# Nanobody replacements against GspF

The target is the general secretion pathway protein GspF from Pseudomonadota.

Target sequence: MLSNNKIVRAHSSDEYIDMIKQALDETFDLRQAIEFDEEFLADARPLVDAIEIALKALYESMKAGNYEFATGDLPYMAEMKKYHESMVPFRYLLKRINETHNKGLELEPS

Starting nanobody, numbered sequentially along its chain: QVQLVETGGGLVQTGGSLRLSCKASGRTFSLYGMGWFRQAPGKERDFVAKINNDDDATTYADSVKGRFTISRDNASNMVYLLMNNLKPEDTAVYYCAAFVPIYPDLIRPRDYNYWGQGTQVTVSS

Co-folded model of the target and the binder:
Amino acid sequence: MLSNNKIVRAHSSDEYIDMIKQALDETFDLRQAIEFDEEFLADARPLVDAIEIALKALYESMKAGNYEFATGDLPYMAEMKKYHESMVPFRYLLKRINETHNKGLELEPS
Amino acid sequence: QVQLVETGGGLVQTGGSLRLSCKASGRTFSLYGMGWFRQAPGKERDFVAKINNDDDATTYADSVKGRFTISRDNASNMVYLLMNNLKPEDTAVYYCAAFVPIYPDLIRPRDYNYWGQGTQVTVSS
Repeated sequence: MLSNNKIVRAHSSDEYIDMIKQALDETFDLRQAIEFDEEFLADARPLVDAIEIALKALYESMKAGNYEFATGDLPYMAEMKKYHESMVPFRYLLKRINETHNKGLELEPS
Repeated sequence: QVQLVETGGGLVQTGGSLRLSCKASGRTFSLYGMGWFRQAPGKERDFVAKINNDDDATTYADSVKGRFTISRDNASNMVYLLMNNLKPEDTAVYYCAAFVPIYPDLIRPRDYNYWGQGTQVTVSS
């Protein structure tokens, strides 16, 4: 299936924060699944680490009022390429967070 | 998360050299970029050098460019700062720091997530 001609960015700072909080919740669940099934999923621990570290840094920066949009992928994007796409059920949310990071908010007045 | 411990500081004469080392704890070291800052008495922490986690690209403050070299060894969780041709104005407490690479230009102290305790470097005339 042809995917994403356009990845939907957050429309506001509040939406972006909520997306990041949702992704952190999903990351916690993924880590629990990996730690429960270490025999079959343990090689995904670096991926979950990369996701969690980046999302926590974004969240803390936004809570402190220090966040700035940037030009460049968040560190988990490269790490995700090393794994089958099914490893991260919420990968589209992570892509939305990354696109918003790279290009800023998607303001209505287009 | 990561804990950082610096070593290698000391007293050295002008024109001398020192190598600072920073040992990082944890399996996630390779996910962090690393940097060195310094703080002279009565001054704010100033950027010295950083090295990225993914391409090992380096950035130096103008005041140390050509004299200092930052490097990293992910296998041993080590970061180094080789300081050549030291001058009295290099006297400071030197701090190792780690950043999550969510921005391309991370030279401000607030951009760094974890810090070591610091090591004193004193350059005598």

All structures here are computer models, and the binding outcomes are predicted from them, not measured.

## I102S

Binder I102, in CDR3, rests against target A57, L58 and L74 and forms a backbone hydrogen bond with target H101. How does serine compare with the parent, the best design so far?

Result: Predicted affinity falls sharply. The variant cannot be placed reliably on the target, probably because a small polar side chain leaves this hydrophobic patch uncovered.

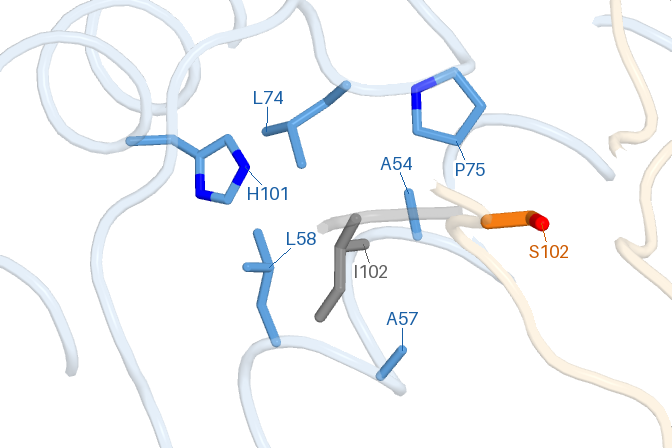
I102S overlaid on the parent's pose near target A57, L58 and L74, with the old side chain gray, the new one orange and target residues blue. Only one of the repeated predictions is pictured each time, with dashes for its possible hydrogen bonds; the discussion ignores those that don't recur across predictions.

## P104G

Binder P104, in CDR3, only grazes target A70 and T71. What happens with glycine?

Result: The replacement is computed to be highly unfavorable, and the binding position becomes uncertain. Such light contacts hardly explain this, so proline's rigid ring may be holding the loop in shape.

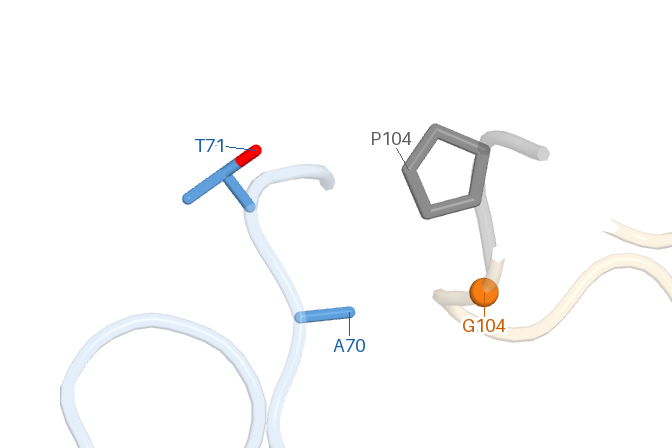
P104G overlaid on the parent's pose, with target A70 and T71.

## V100R

Binder V100, in CDR3, lies against I53 and A57 on a target helix. How does arginine fare?

Result: It is predicted to diminish binding, and no dependable arrangement emerges. A long, charged side chain probably suits this close, nonpolar contact poorly.

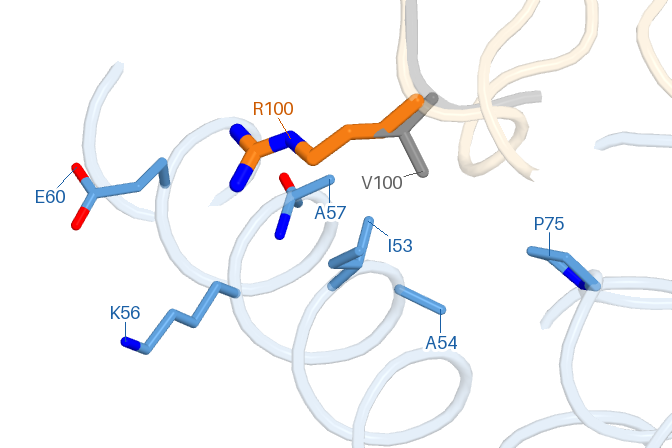
V100R overlaid on the parent's pose, near target I53, K56, A57 and E60.

## T28Y

Binder T28, in CDR1, touches target D49 and I53. What does tyrosine do here?

Result: Predicted affinity is essentially unchanged. Y28 leans on D49 and hydrogen bonds to it but loses contact with I53, so the two effects may cancel. The parent keeps T28.

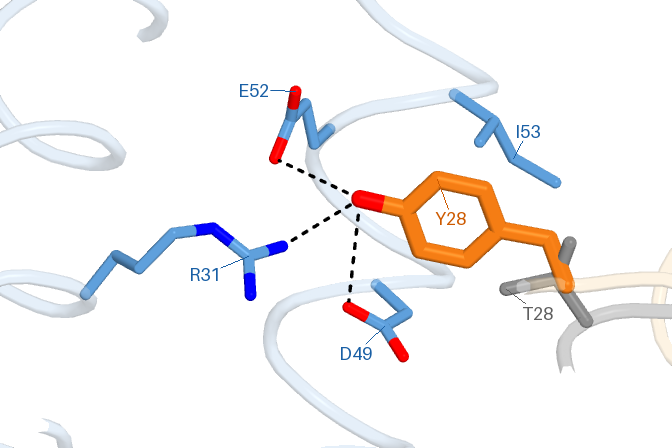
T28Y with target R31, D49, E52 and I53.

## I102Y

What if binder I102, nestled against target A57, L58 and L74, becomes tyrosine?

Result: A large loss is predicted, with no trustworthy placement of the nanobody. The ring may be too bulky for the site. Taken with serine, this suggests that fit matters as well as nonpolar surface.

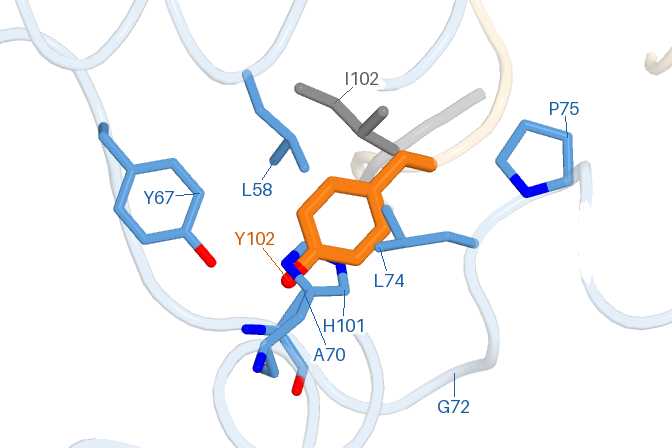
I102Y overlaid on the parent's pose, near target L58, Y67, L74 and H101.

## L106E

Binder L106, in CDR3, has no lasting contact with the target. What comes of glutamate here?

Result: Predicted affinity decreases steeply, and the complex is poorly defined. Direct contacts offer no explanation. The added negative charge might disturb the loop or be repelled by acidic target residues.

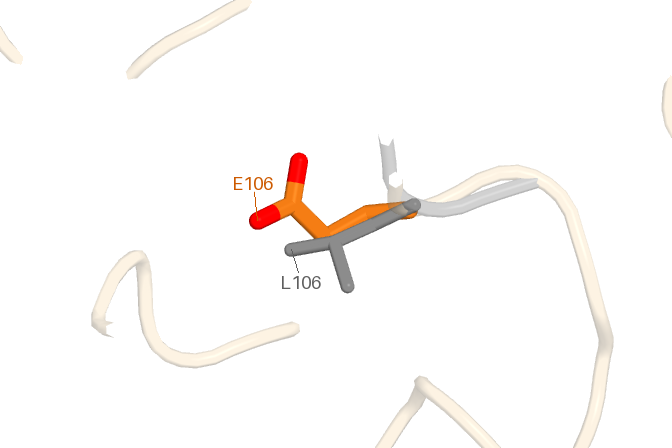
L106E overlaid on the parent's pose, with no target residue near enough to draw.

## I102V

Valine is one carbon smaller than binder I102, which meets target A57, L58 and L74. How does this replacement compare?

Result: It is predicted to diminish binding greatly, leaving the docking uncertain. Smaller, larger and polar side chains have all fared badly here, which suggests that the site closely matches isoleucine's shape.

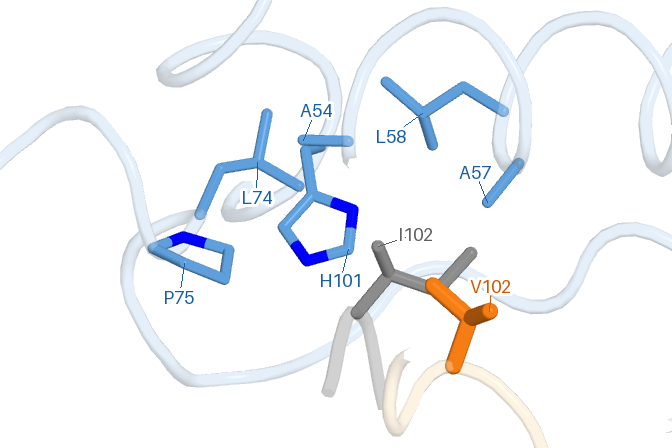
I102V with target A54, A57, L58 and L74.

## L31I

Binder L31, in CDR1, sits against target D49, A50 and I53. What does its isomer isoleucine do?

Result: Predicted affinity falls, and the model settles on no clear binding position. Isoleucine branches closer to the backbone, which may spoil the fit against the helix.

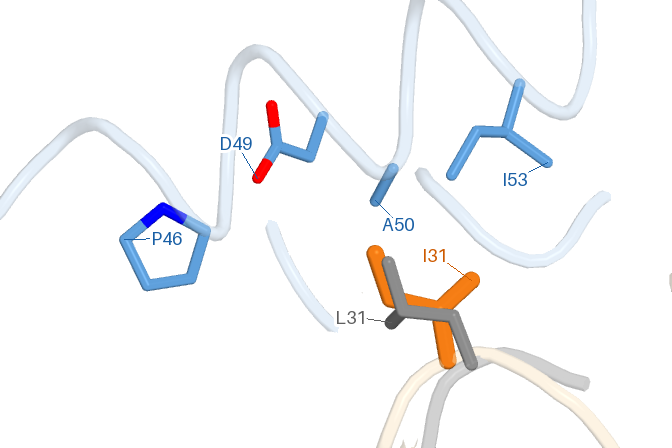
L31I with target P46, D49, A50 and I53.

## P104Y

Binder P104 brushes target A70 and T71. How does a large aromatic side chain fare in its place?

Result: The predicted loss is severe, and the variant has no reliable placement. Glycine and tyrosine differ widely in size but both lack proline's backbone constraint, again pointing to loop shape.

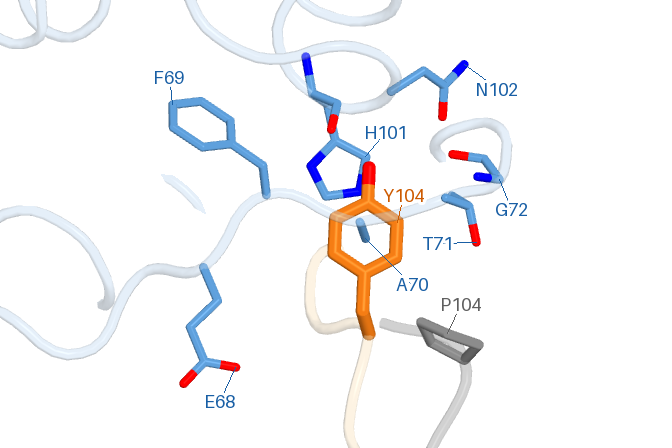
P104Y overlaid on the parent's pose, near target E68, F69, A70 and T71.

## V100F

What happens when binder V100, in contact with target I53 and A57, becomes phenylalanine?

Result: The change is computed to be strongly unfavorable, with the complex left unresolved. Phenylalanine and arginine are both much larger than valine, so limited room is a plausible common cause.

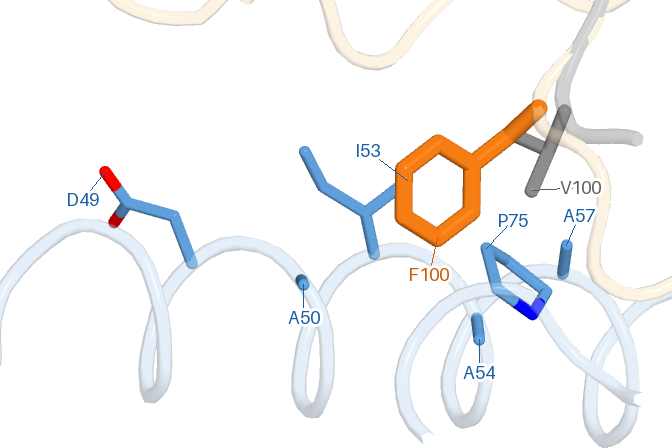
V100F overlaid on the parent's pose, near target I53, A54 and A57.

## P101Y

Binder P101, in CDR3, rests on target P75. What is the effect of tyrosine?

Result: Predicted affinity drops a long way, and the nanobody's position is in doubt. Losing proline may both disrupt the ring-to-ring contact and loosen the backbone between binder V100 and I102.

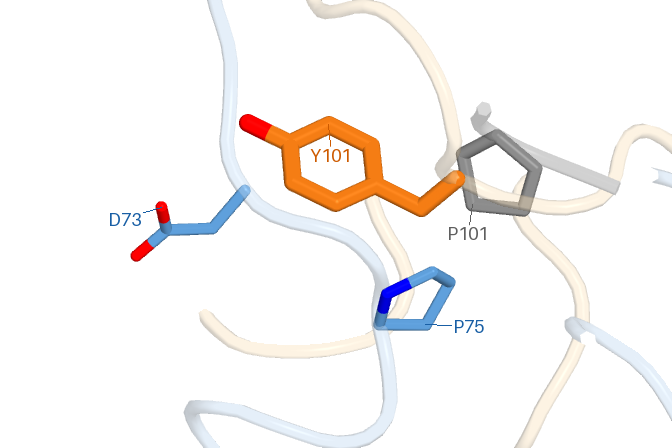
P101Y with target D73 and P75.

## Y103N

Binder Y103, in CDR3, lies against target Y67, E68, A70 and H101, and hydrogen bonds to target S61 and the E68 backbone. How does asparagine compare?

Result: It is predicted to boost binding greatly, and this variant becomes the parent. N103 only skims target E68 and A70, so its own contacts do not explain the gain. Perhaps the smaller side chain lets CDR3 settle with less strain.

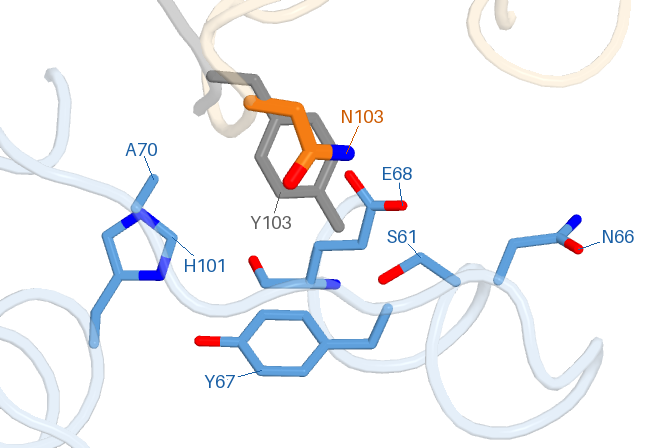
Y103N with target S61, Y67, E68, A70 and H101.

## R108P

In the Y103N parent, binder R108 in CDR3 lightly touches target E68. What does proline do here?

Result: Predicted affinity decreases markedly, and no convincing complex forms in the model. Proline removes a positive charge near E68 and restricts the backbone, and either could contribute.

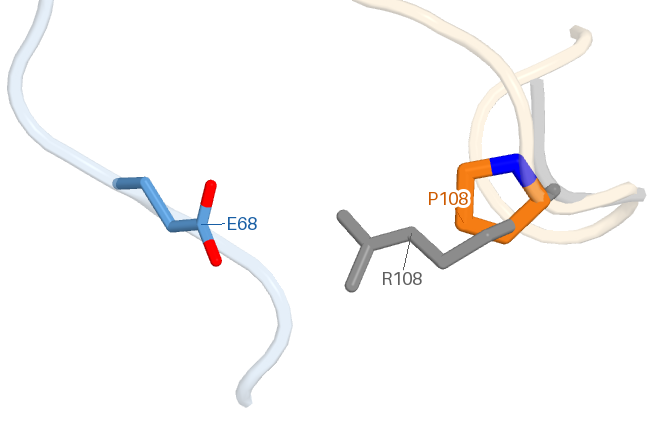
R108P overlaid on the parent's pose, with target E68.

## R110G

Binder R110, in CDR3, lies against N66 in a target loop. What follows from replacing it with glycine?

Result: A large loss is predicted, and the docking becomes unreliable. Glycine offers no side chain to meet N66, removes a positive charge and may make CDR3 too flexible.

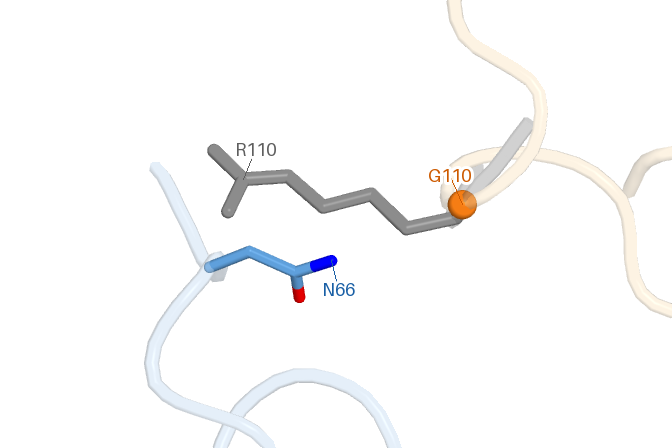
R110G with target N66.

## L106Q

Binder L106 still makes no consistent contact with the target. How does glutamine fare?

Result: Predicted affinity rises, and the replacement joins Y103N in the parent. Q106 also stays clear of the target, so the effect is probably indirect. A neutral polar side chain may suit this spot where negative glutamate did not, although glutamate was tried in a parent that still had Y103.

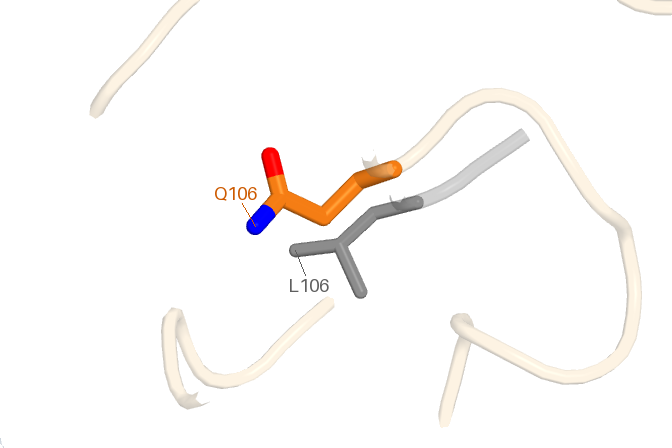
L106Q, with no target residue near enough to draw.

## R108L

In the Y103N/L106Q parent, binder R108 forms a salt bridge with target E68. What happens with leucine?

Result: The replacement is computed to be unfavorable, so R108 stays. L108 keeps no regular contact with the target, and binder R110 also loses its contact with target N66. Both leucine and proline remove the positive charge, suggesting that it helps hold this part of CDR3 beside the target loop.

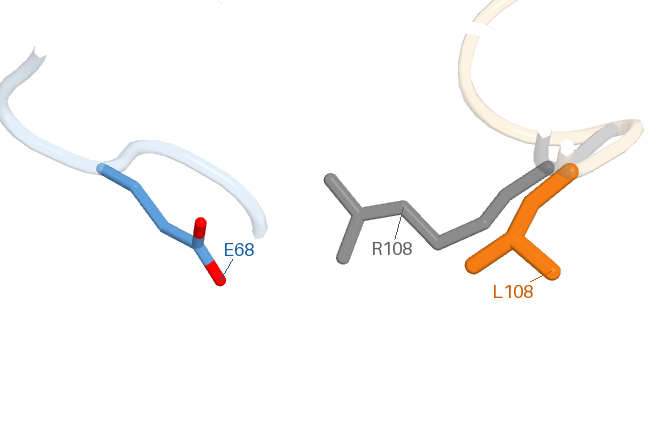
R108L with target E68.

## The resulting design

The best design is Y103N/L106Q. Its predicted binding is far stronger than that of the starting nanobody, and its interface is modeled with moderate confidence.

Final sequence: QVQLVETGGGLVQTGGSLRLSCKASGRTFSLYGMGWFRQAPGKERDFVAKINNDDDATTYADSVKGRFTISRDNASNMVYLLMNNLKPEDTAVYYCAAFVPINPDQIRPRDYNYWGQGTQVTVSS

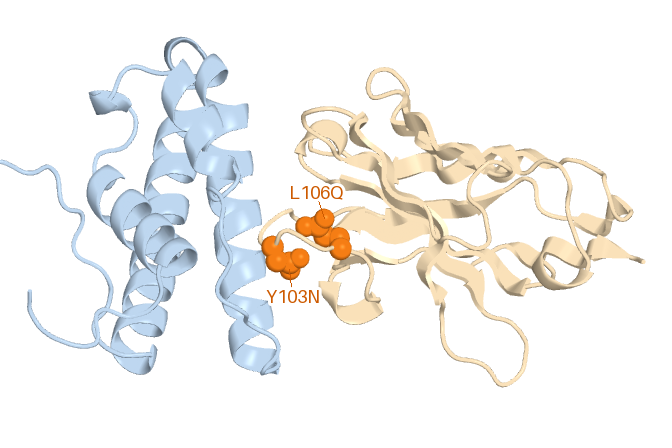
The whole final complex, with the target pale blue, the binder pale orange and the side chains changed by Y103N/L106Q as orange spheres.

## What does this target want from a binder?

The predictions favor closely fitting nonpolar side chains on the target's helical surface. Binder V100 covers target I53 and A57, P101 meets target P75, and I102 sits against target A57, L58 and L74 with a backbone hydrogen bond to H101. In CDR1, L31 covers target D49, A50 and I53, while position 28 accepts threonine or tyrosine. Binder Y32 touches target I53, and R27 forms a salt bridge with target D49 despite lying near the positive R31 and R45, but neither was varied.

Beside the target loop, the predictions favor arginine at binder positions 108 and 110. Both form salt bridges with target E68 in the final model, and R110 also touches N66. They further favor asparagine over tyrosine at 103, proline at 104 and glutamine at 106, although these residues touch the target little or not at all.

The changes to avoid, by these predictions, are bulk at binder position 100, negative charge at 106, loss of either proline or either arginine in this stretch of CDR3, and even the conservative replacements L31I and I102V.